Side-chain replacements in a nanobody against a DUF2249 protein

The target was a DUF2249 domain-containing protein from Burkholderiales.

Target sequence: METEISLNACGLQPPEPMELVLEAISQLQPNQRLRMLIDREPRPLYRILDNNGFLHTTQERPDYLYEILIWHKT

Starting nanobody, numbered sequentially rather than by an antibody scheme: EVQLVESGGGLVQPGRSLTLSCAASGFTVSTTWMGWYRQAPGKQRELVALISRHIIMYADSVKGRFTISRDNAKNSIYLQMNSLRPEDTALYYCAKSDSKNINMAVGDVDYWGQGTQVTVSS

Backbone model:
């Protein structure tokens, strides 16, 4: 079972959400998963994740928030 | 002067609940990385739950049973412990760190409380 860390980035203005998620993933261990909640889809993040060895899934919730799960590819 | 004062420990039967409180002074809890740790007899102190302004984390052994929370008006954090088991028996410590480390290890802690004892026994 992976340890899950929850990050709430709702209600924040750029660049703060990006800064928070990048800081969190820089510390993310191989057995951990980050769950990010945010109020707009952070499309620029996806290329950064791909380029730095992370996988993700994105779900749009019924309340129009986005839930992004992030973990190490290997 | 930074102070952390835990309360709420006690002797309870398995399956029962307790709420631990940590009253903080000398800093503002709302923007600070804080955690609950526990130390069972003969074991190493371990992280139970972590809270910061934007981050919450739980140890696998307590996920789904324990909830960390914050009351900014009382400058306090709490640990709601449900479905307690004998293996939750430990001295529980409130902790503060000036680091922004999501893997807040014991060595990352800058200030400890004195601890409050939780004993889960039939």
């Amino acid at each position: 079972m992976e340890t899950e860390i929850s990050l709430n980035a709702c209600g924040l203005q750029p660049p703060e959400p990006m800064e928070l998620v990048l800081e969190a993933i820089s510390q993310l261990q191989p057995n951990q998963r980050l769950r990010m909640l945010i109020d707009r889809e952070p499309r620029p993040l996806y290329r950064i994740l791909d380029n730095n060895g992370f996988l993700h899934t994105t779900q749009e919730r019924p309340d129009y928030l986005y839930e992004i799960l992030i973990w190490h590819k290997t | 002067e930074v102070q952390l004062v835990e309360s709420g420990g006690g002797l309870v039967q398995p399956g029962r609940s307790l709420t631990l409180s940590c009253a903080a002074s000398g800093f503002t809890v709302s923007t600070t990385w804080m955690g609950w740790y526990r130390q069972a007899p003969g074991k190493q102190r371990e992280l139970v739950a972590l809270i910061s302004r934007h981050i919450i984390m739980y140890a696998d052994s307590v996920k789904g049973r324990f909830t960390i929370s914050r009351d900014n008006a009382k400058n306090s954090i709490y640990l709601q412990m449900n479905s307690l088991r004998p293996e939750d028996t430990a001295l529980y410590y409130c902790a503060k760190s000036d680091s922004k480390n999501i893997n807040m290890a014991v060595g990352d802690v800058d200030y400890w409380g004195q601890g409050t004892q939780v004993t889960v026994s039939s």

All structures and outcomes described here were computed, and none was measured in an experiment.

The first variant put alanine in place of His54 and asparagine in place of Ile56 in the binder's CDR2. His54 had hydrogen-bonded to the backbone of target Asn8 and rested against Leu12 and Leu20, while Ile56 paired backbones with target Ser6. The replacements appeared to impair predicted binding. No reliable pose emerged, so the loss of the histidine ring's contacts was only a possible cause.

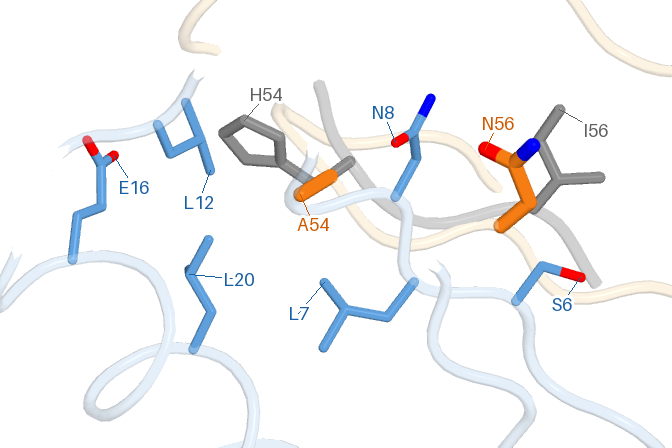
Alanine for His54 and asparagine for Ile56 near target Ser6, Asn8, Leu12 and Leu20, with old side chains gray, new ones orange and target residues blue. Each close-up shows one of several predicted models, with close polar atoms joined by dashes; the text counts only contacts that most of the models share.

Threonine in place of binder Ile55, which lay against target Ile5 and Leu7, came with tyrosine in place of Ile56, the partner of target Ser6. With both in place, predicted binding was weaker than for the parent, the best design so far. The binder could not be placed confidently, but a small polar threonine may have suited those hydrophobic strand residues poorly.

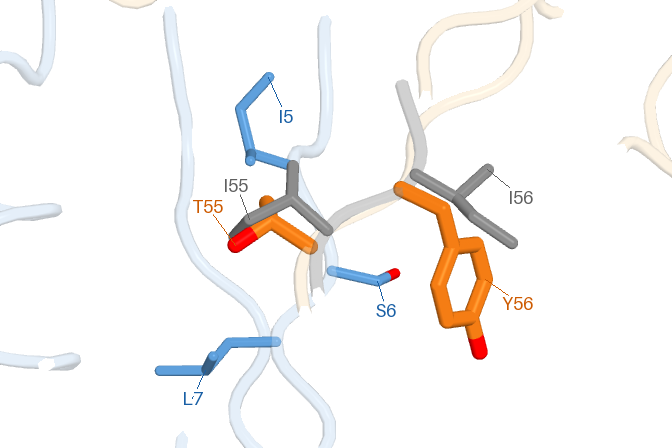
Threonine for Ile55 and tyrosine for Ile56, beside target Ile5, Ser6 and Leu7.

In CDR3, leucine went in place of Ile102 and phenylalanine in place of Asn103. Both old residues had hydrogen-bonded to target Gln27; Ile102 also leaned on target Gln27 and Leu28, and Asn103 bonded to target Gln32. In this variant, modelled recognition of the target was poorer. Its pose was uncertain, though a phenyl ring could not have reproduced the hydrogen bonds of an amide.

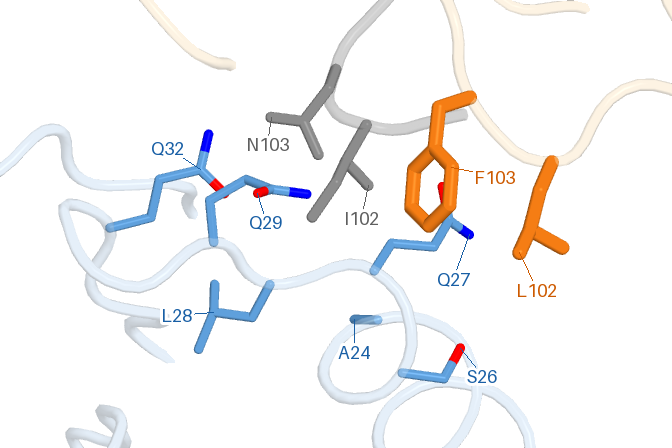
Leucine for Ile102 and phenylalanine for Asn103, laid onto the parent's pose near target Gln27, Leu28 and Gln32.

Another variant had glutamate in place of Arg53, a CDR2 residue without persistent target contact. Judged against the parent, it conferred improved predicted binding and was carried forward. Glu53 made no lasting contact either, so the contacts did not explain why reversing the charge helped.

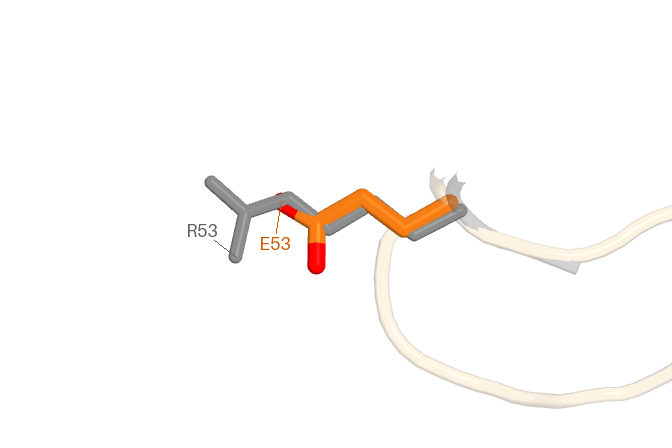
Glutamate for Arg53, with no target residue close enough to draw.

Glutamine in place of binder Lys100, whose backbone bonded to target Gln27, was paired with phenylalanine in place of Asn103, the partner of target Gln27 and Gln32. The replacements greatly reduced predicted affinity. No dependable pose resulted, and the lost charge, the lost Asn103 amide or both could have been responsible.

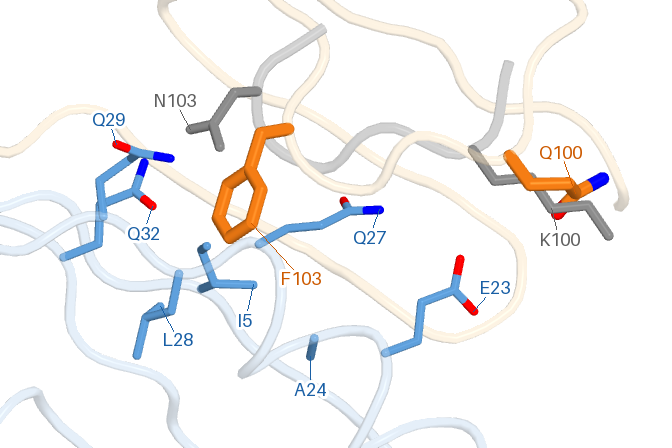
Glutamine for Lys100 and phenylalanine for Asn103, near target Glu23, Gln27 and Gln32.

Leucine was then tried alone in place of Lys100, with its backbone bond to target Gln27. For this binder, predicted association was strongly disfavored relative to the parent. The pose was unresolved, but since leucine could offer the same backbone bond, the lysine side chain probably mattered, perhaps through its charge near target Glu23.

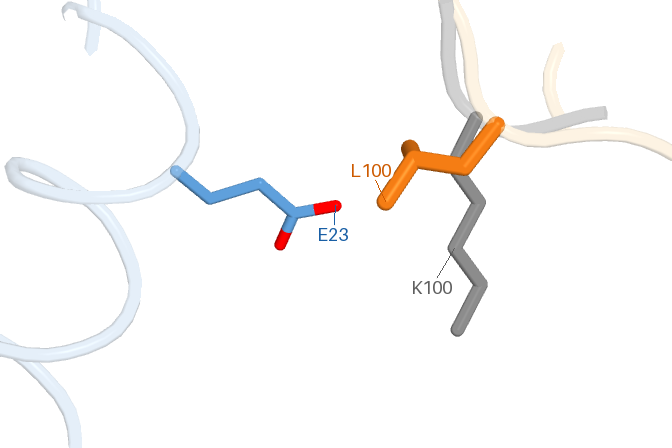
Leucine for Lys100, near target Glu23.

Asparagine in place of binder His54 came with tyrosine in place of Asn101. The histidine had contacted target Asn8, Leu12 and Leu20, whereas Asn101 only grazed target Gln27. The pair appeared to impair predicted binding severely. Without a trustworthy pose, lost packing at 54 could not be separated from added bulk at 101.

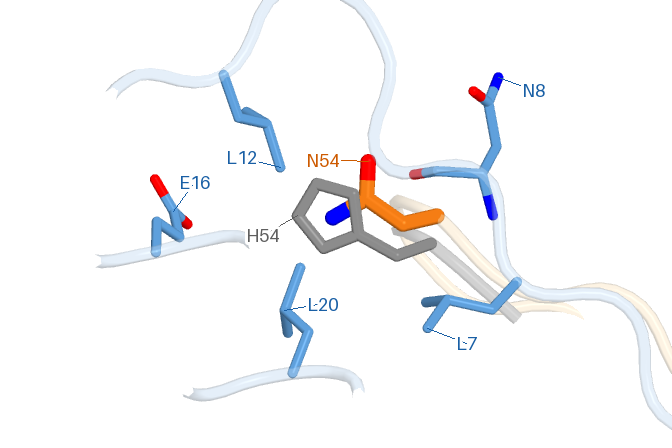
Asparagine for His54, laid onto the parent's pose near target Asn8, Leu12 and Leu20.

Glutamine went in place of binder Ile56, which paired backbones with target Ser6. With it in place, predicted binding was about the same as for the parent, which was retained. Gln56 kept the bond, suggesting that this position worked mainly through its backbone.

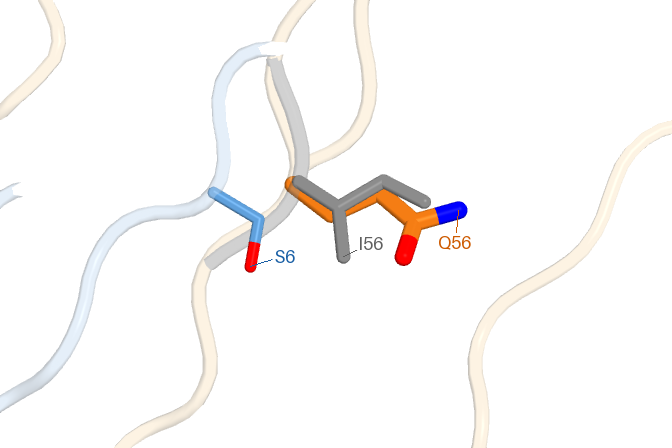
Glutamine for Ile56, beside target Ser6.

Valine in place of binder Met57, which covered target Thr3 and Ile5, accompanied proline in place of Ala105, which had no stable contact. In this variant, modelled recognition was better, and it became the parent. Val57 touched only Ile5 and Pro105 had no steady partner, leaving the gain unexplained by contacts. Either valine's preference for an extended backbone or proline's rigidity might have steadied the binder.

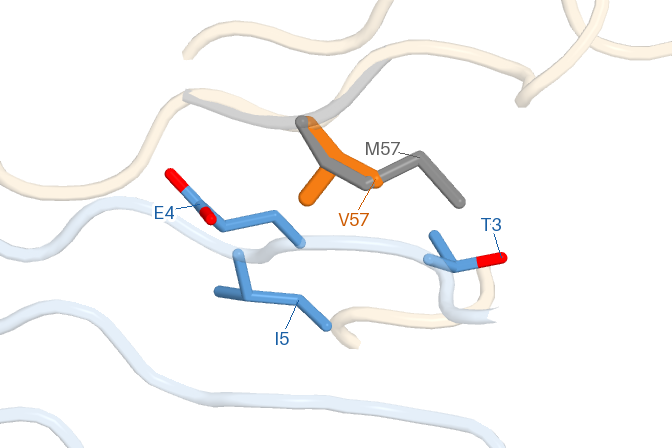
Valine for Met57, beside target Thr3, Glu4 and Ile5.

Threonine in place of binder Ile55, which sat on target Ile5 and Leu7, was combined with arginine in place of Ile56, the partner of target Ser6. Judged against the parent, the pair conferred greatly diminished predicted binding. Arg56 kept the backbone bond, but Thr55 only brushed the strand, and His54 lost its side-chain bond to target Asn8. New packing of Ile102 on target Ile5 and Leu28 did not compensate. Lost hydrophobic cover at 55 was the likelier cause, though it was not isolated.

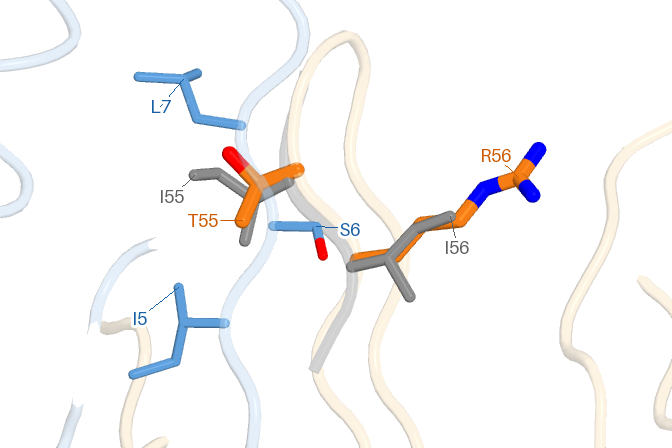
Threonine for Ile55 and arginine for Ile56, beside target Ile5, Ser6 and Leu7.

Glycine went in place of binder Asn101, which skimmed target Gln27, and isoleucine in place of Asn103, which bonded to target Gln27 and Gln32. These replacements sharply reduced predicted affinity, and no convincing pose was found. Isoleucine lacked the hydrogen-bonding amide, and glycine may also have loosened the loop.

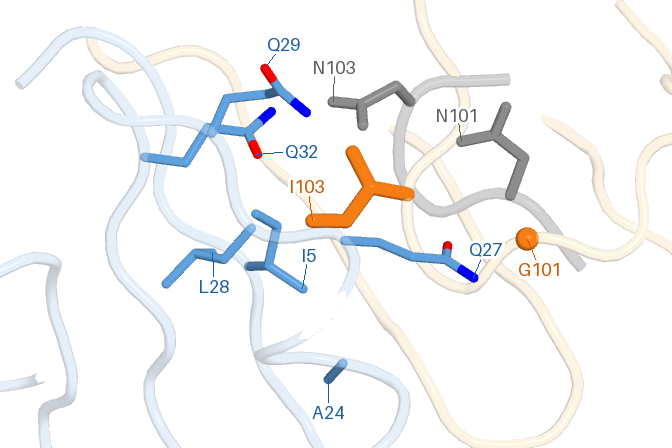
Glycine for Asn101 and isoleucine for Asn103, near target Gln27, Leu28 and Gln32.

Arginine was tried in place of binder Lys100, whose backbone bonded to target Gln27. For the binder carrying it, predicted association was favored over the parent, and the replacement was kept. Arg100 preserved that bond and formed a salt bridge with Glu23 on the target helix, while Ile102 settled against target Leu28. The broad guanidinium group probably reached the carboxylate more readily than lysine had, an electrostatic reading that also fitted the losses with uncharged leucine and glutamine.

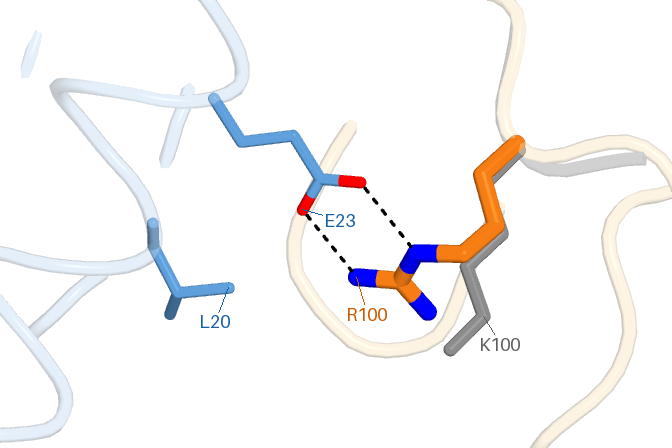
Arginine for Lys100, near target Leu20 and Glu23.

Valine went in place of binder His54, which bonded to target Asn8 and lay on Leu12 and Leu20. With valine in place, predicted binding was weaker than for the parent. Val54 kept the backbone pairing and touched target Leu7 and Leu20, but gave up Leu12 and the side-chain bond to Asn8. Histidine's longer, polar ring seemed the better fit, consistent with the variants carrying alanine and asparagine.

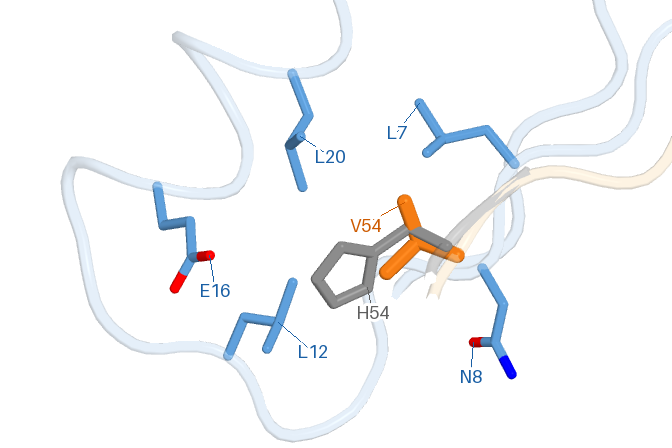
Valine for His54, near target Leu7, Asn8, Leu12 and Leu20.

Alanine in place of Thr32 in CDR1 came with lysine in place of Ser99 in CDR3; neither old residue consistently touched the target. In this variant, modelled recognition was better, and both replacements were carried forward. Neither new residue gained a steady contact, and binder Asp60 lost its packing against target Glu2, so the contacts offered no explanation.

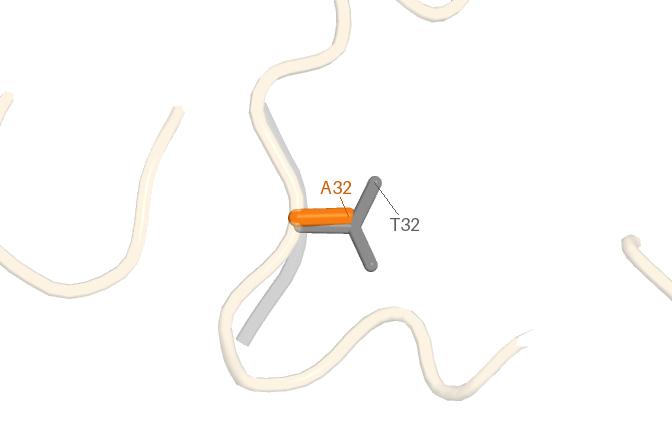
Alanine for Thr32, with no target residue close enough to draw.

Phenylalanine went in place of binder Ile55, which rested on target Ile5 and Leu7, and serine in place of Asn101, which grazed target Gln27. Judged against the parent, the pair conferred improved predicted binding and was adopted. Phe55 kept the strand contacts and reached Leu20 and Ala24 on the target helix, while Ser101 remained marginal. Arg100 gained packing on target Glu23, Ile102 exchanged target Leu28 for Ala24, and His54 lost its side-chain bond to target Asn8. The ring bridging strand and helix was the likeliest source of the gain, although serine's share was unknown.

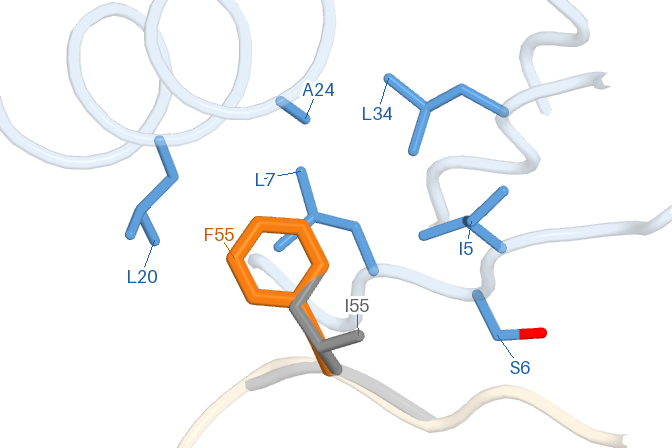
Phenylalanine for Ile55, among target Ile5, Leu7, Leu20 and Ala24.

Isoleucine in place of binder Phe55, which spanned target Ile5, Leu7, Leu20 and Ala24, came with leucine in place of Ile102, which touched target Ile5, Ala24 and Gln27. The replacements greatly reduced predicted affinity. Leu102 kept the same partners, but Ile55 no longer reached the helix, and the return of the His54 side-chain bond to target Asn8 did not make up for the changes. This pointed again to the aromatic ring, although leucine's different branching may also have cost something.

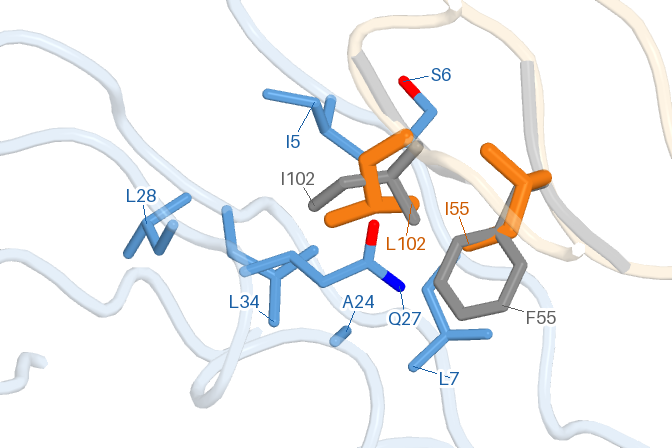
Isoleucine for Phe55 and leucine for Ile102, near target Ile5, Leu7, Ala24 and Gln27.

The best design overall carried Ala32, Glu53, Phe55, Val57, Lys99, Arg100, Ser101 and Pro105. It was predicted to bind far better than the start, in a confidently modelled pose where framework Asp60 touched target Met1 and framework Lys63 formed a salt bridge with target Glu4.

Its sequence: EVQLVESGGGLVQPGRSLTLSCAASGFTVSTAWMGWYRQAPGKQRELVALISEHFIVYADSVKGRFTISRDNAKNSIYLQMNSLRPEDTALYYCAKSDKRSINMPVGDVDYWGQGTQVTVSS

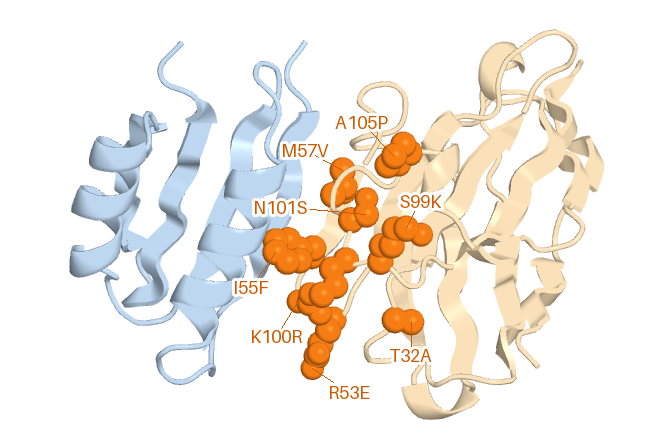
The whole final complex, with the target pale blue, the binder pale orange and side chains that differ from the start as orange spheres.

The predictions favored a binder that paired CDR2 with the target's strand and laid CDR3 against its helix. In CDR2, that meant backbone bonds from 54 and 56 to target Asn8 and Ser6, histidine at 54, a large hydrophobic ring at 55 between strand and helix, and a hydrophobic residue at 57 over target Ile5. Position 56 tolerated glutamine. In CDR3, they favored a positive side chain at 100, preferably arginine, facing target Glu23, with isoleucine retained at 102 and asparagine at 103 bonding to target Gln27 and Gln32.

Single replacements argued against leucine at 100 and valine at 54. The case against threonine at 55, leucine at 102 and hydrophobic residues at 103 rested on paired replacements and was less certain. Some predicted gains involved only residues with no steady target contact, so contacts alone were an incomplete guide.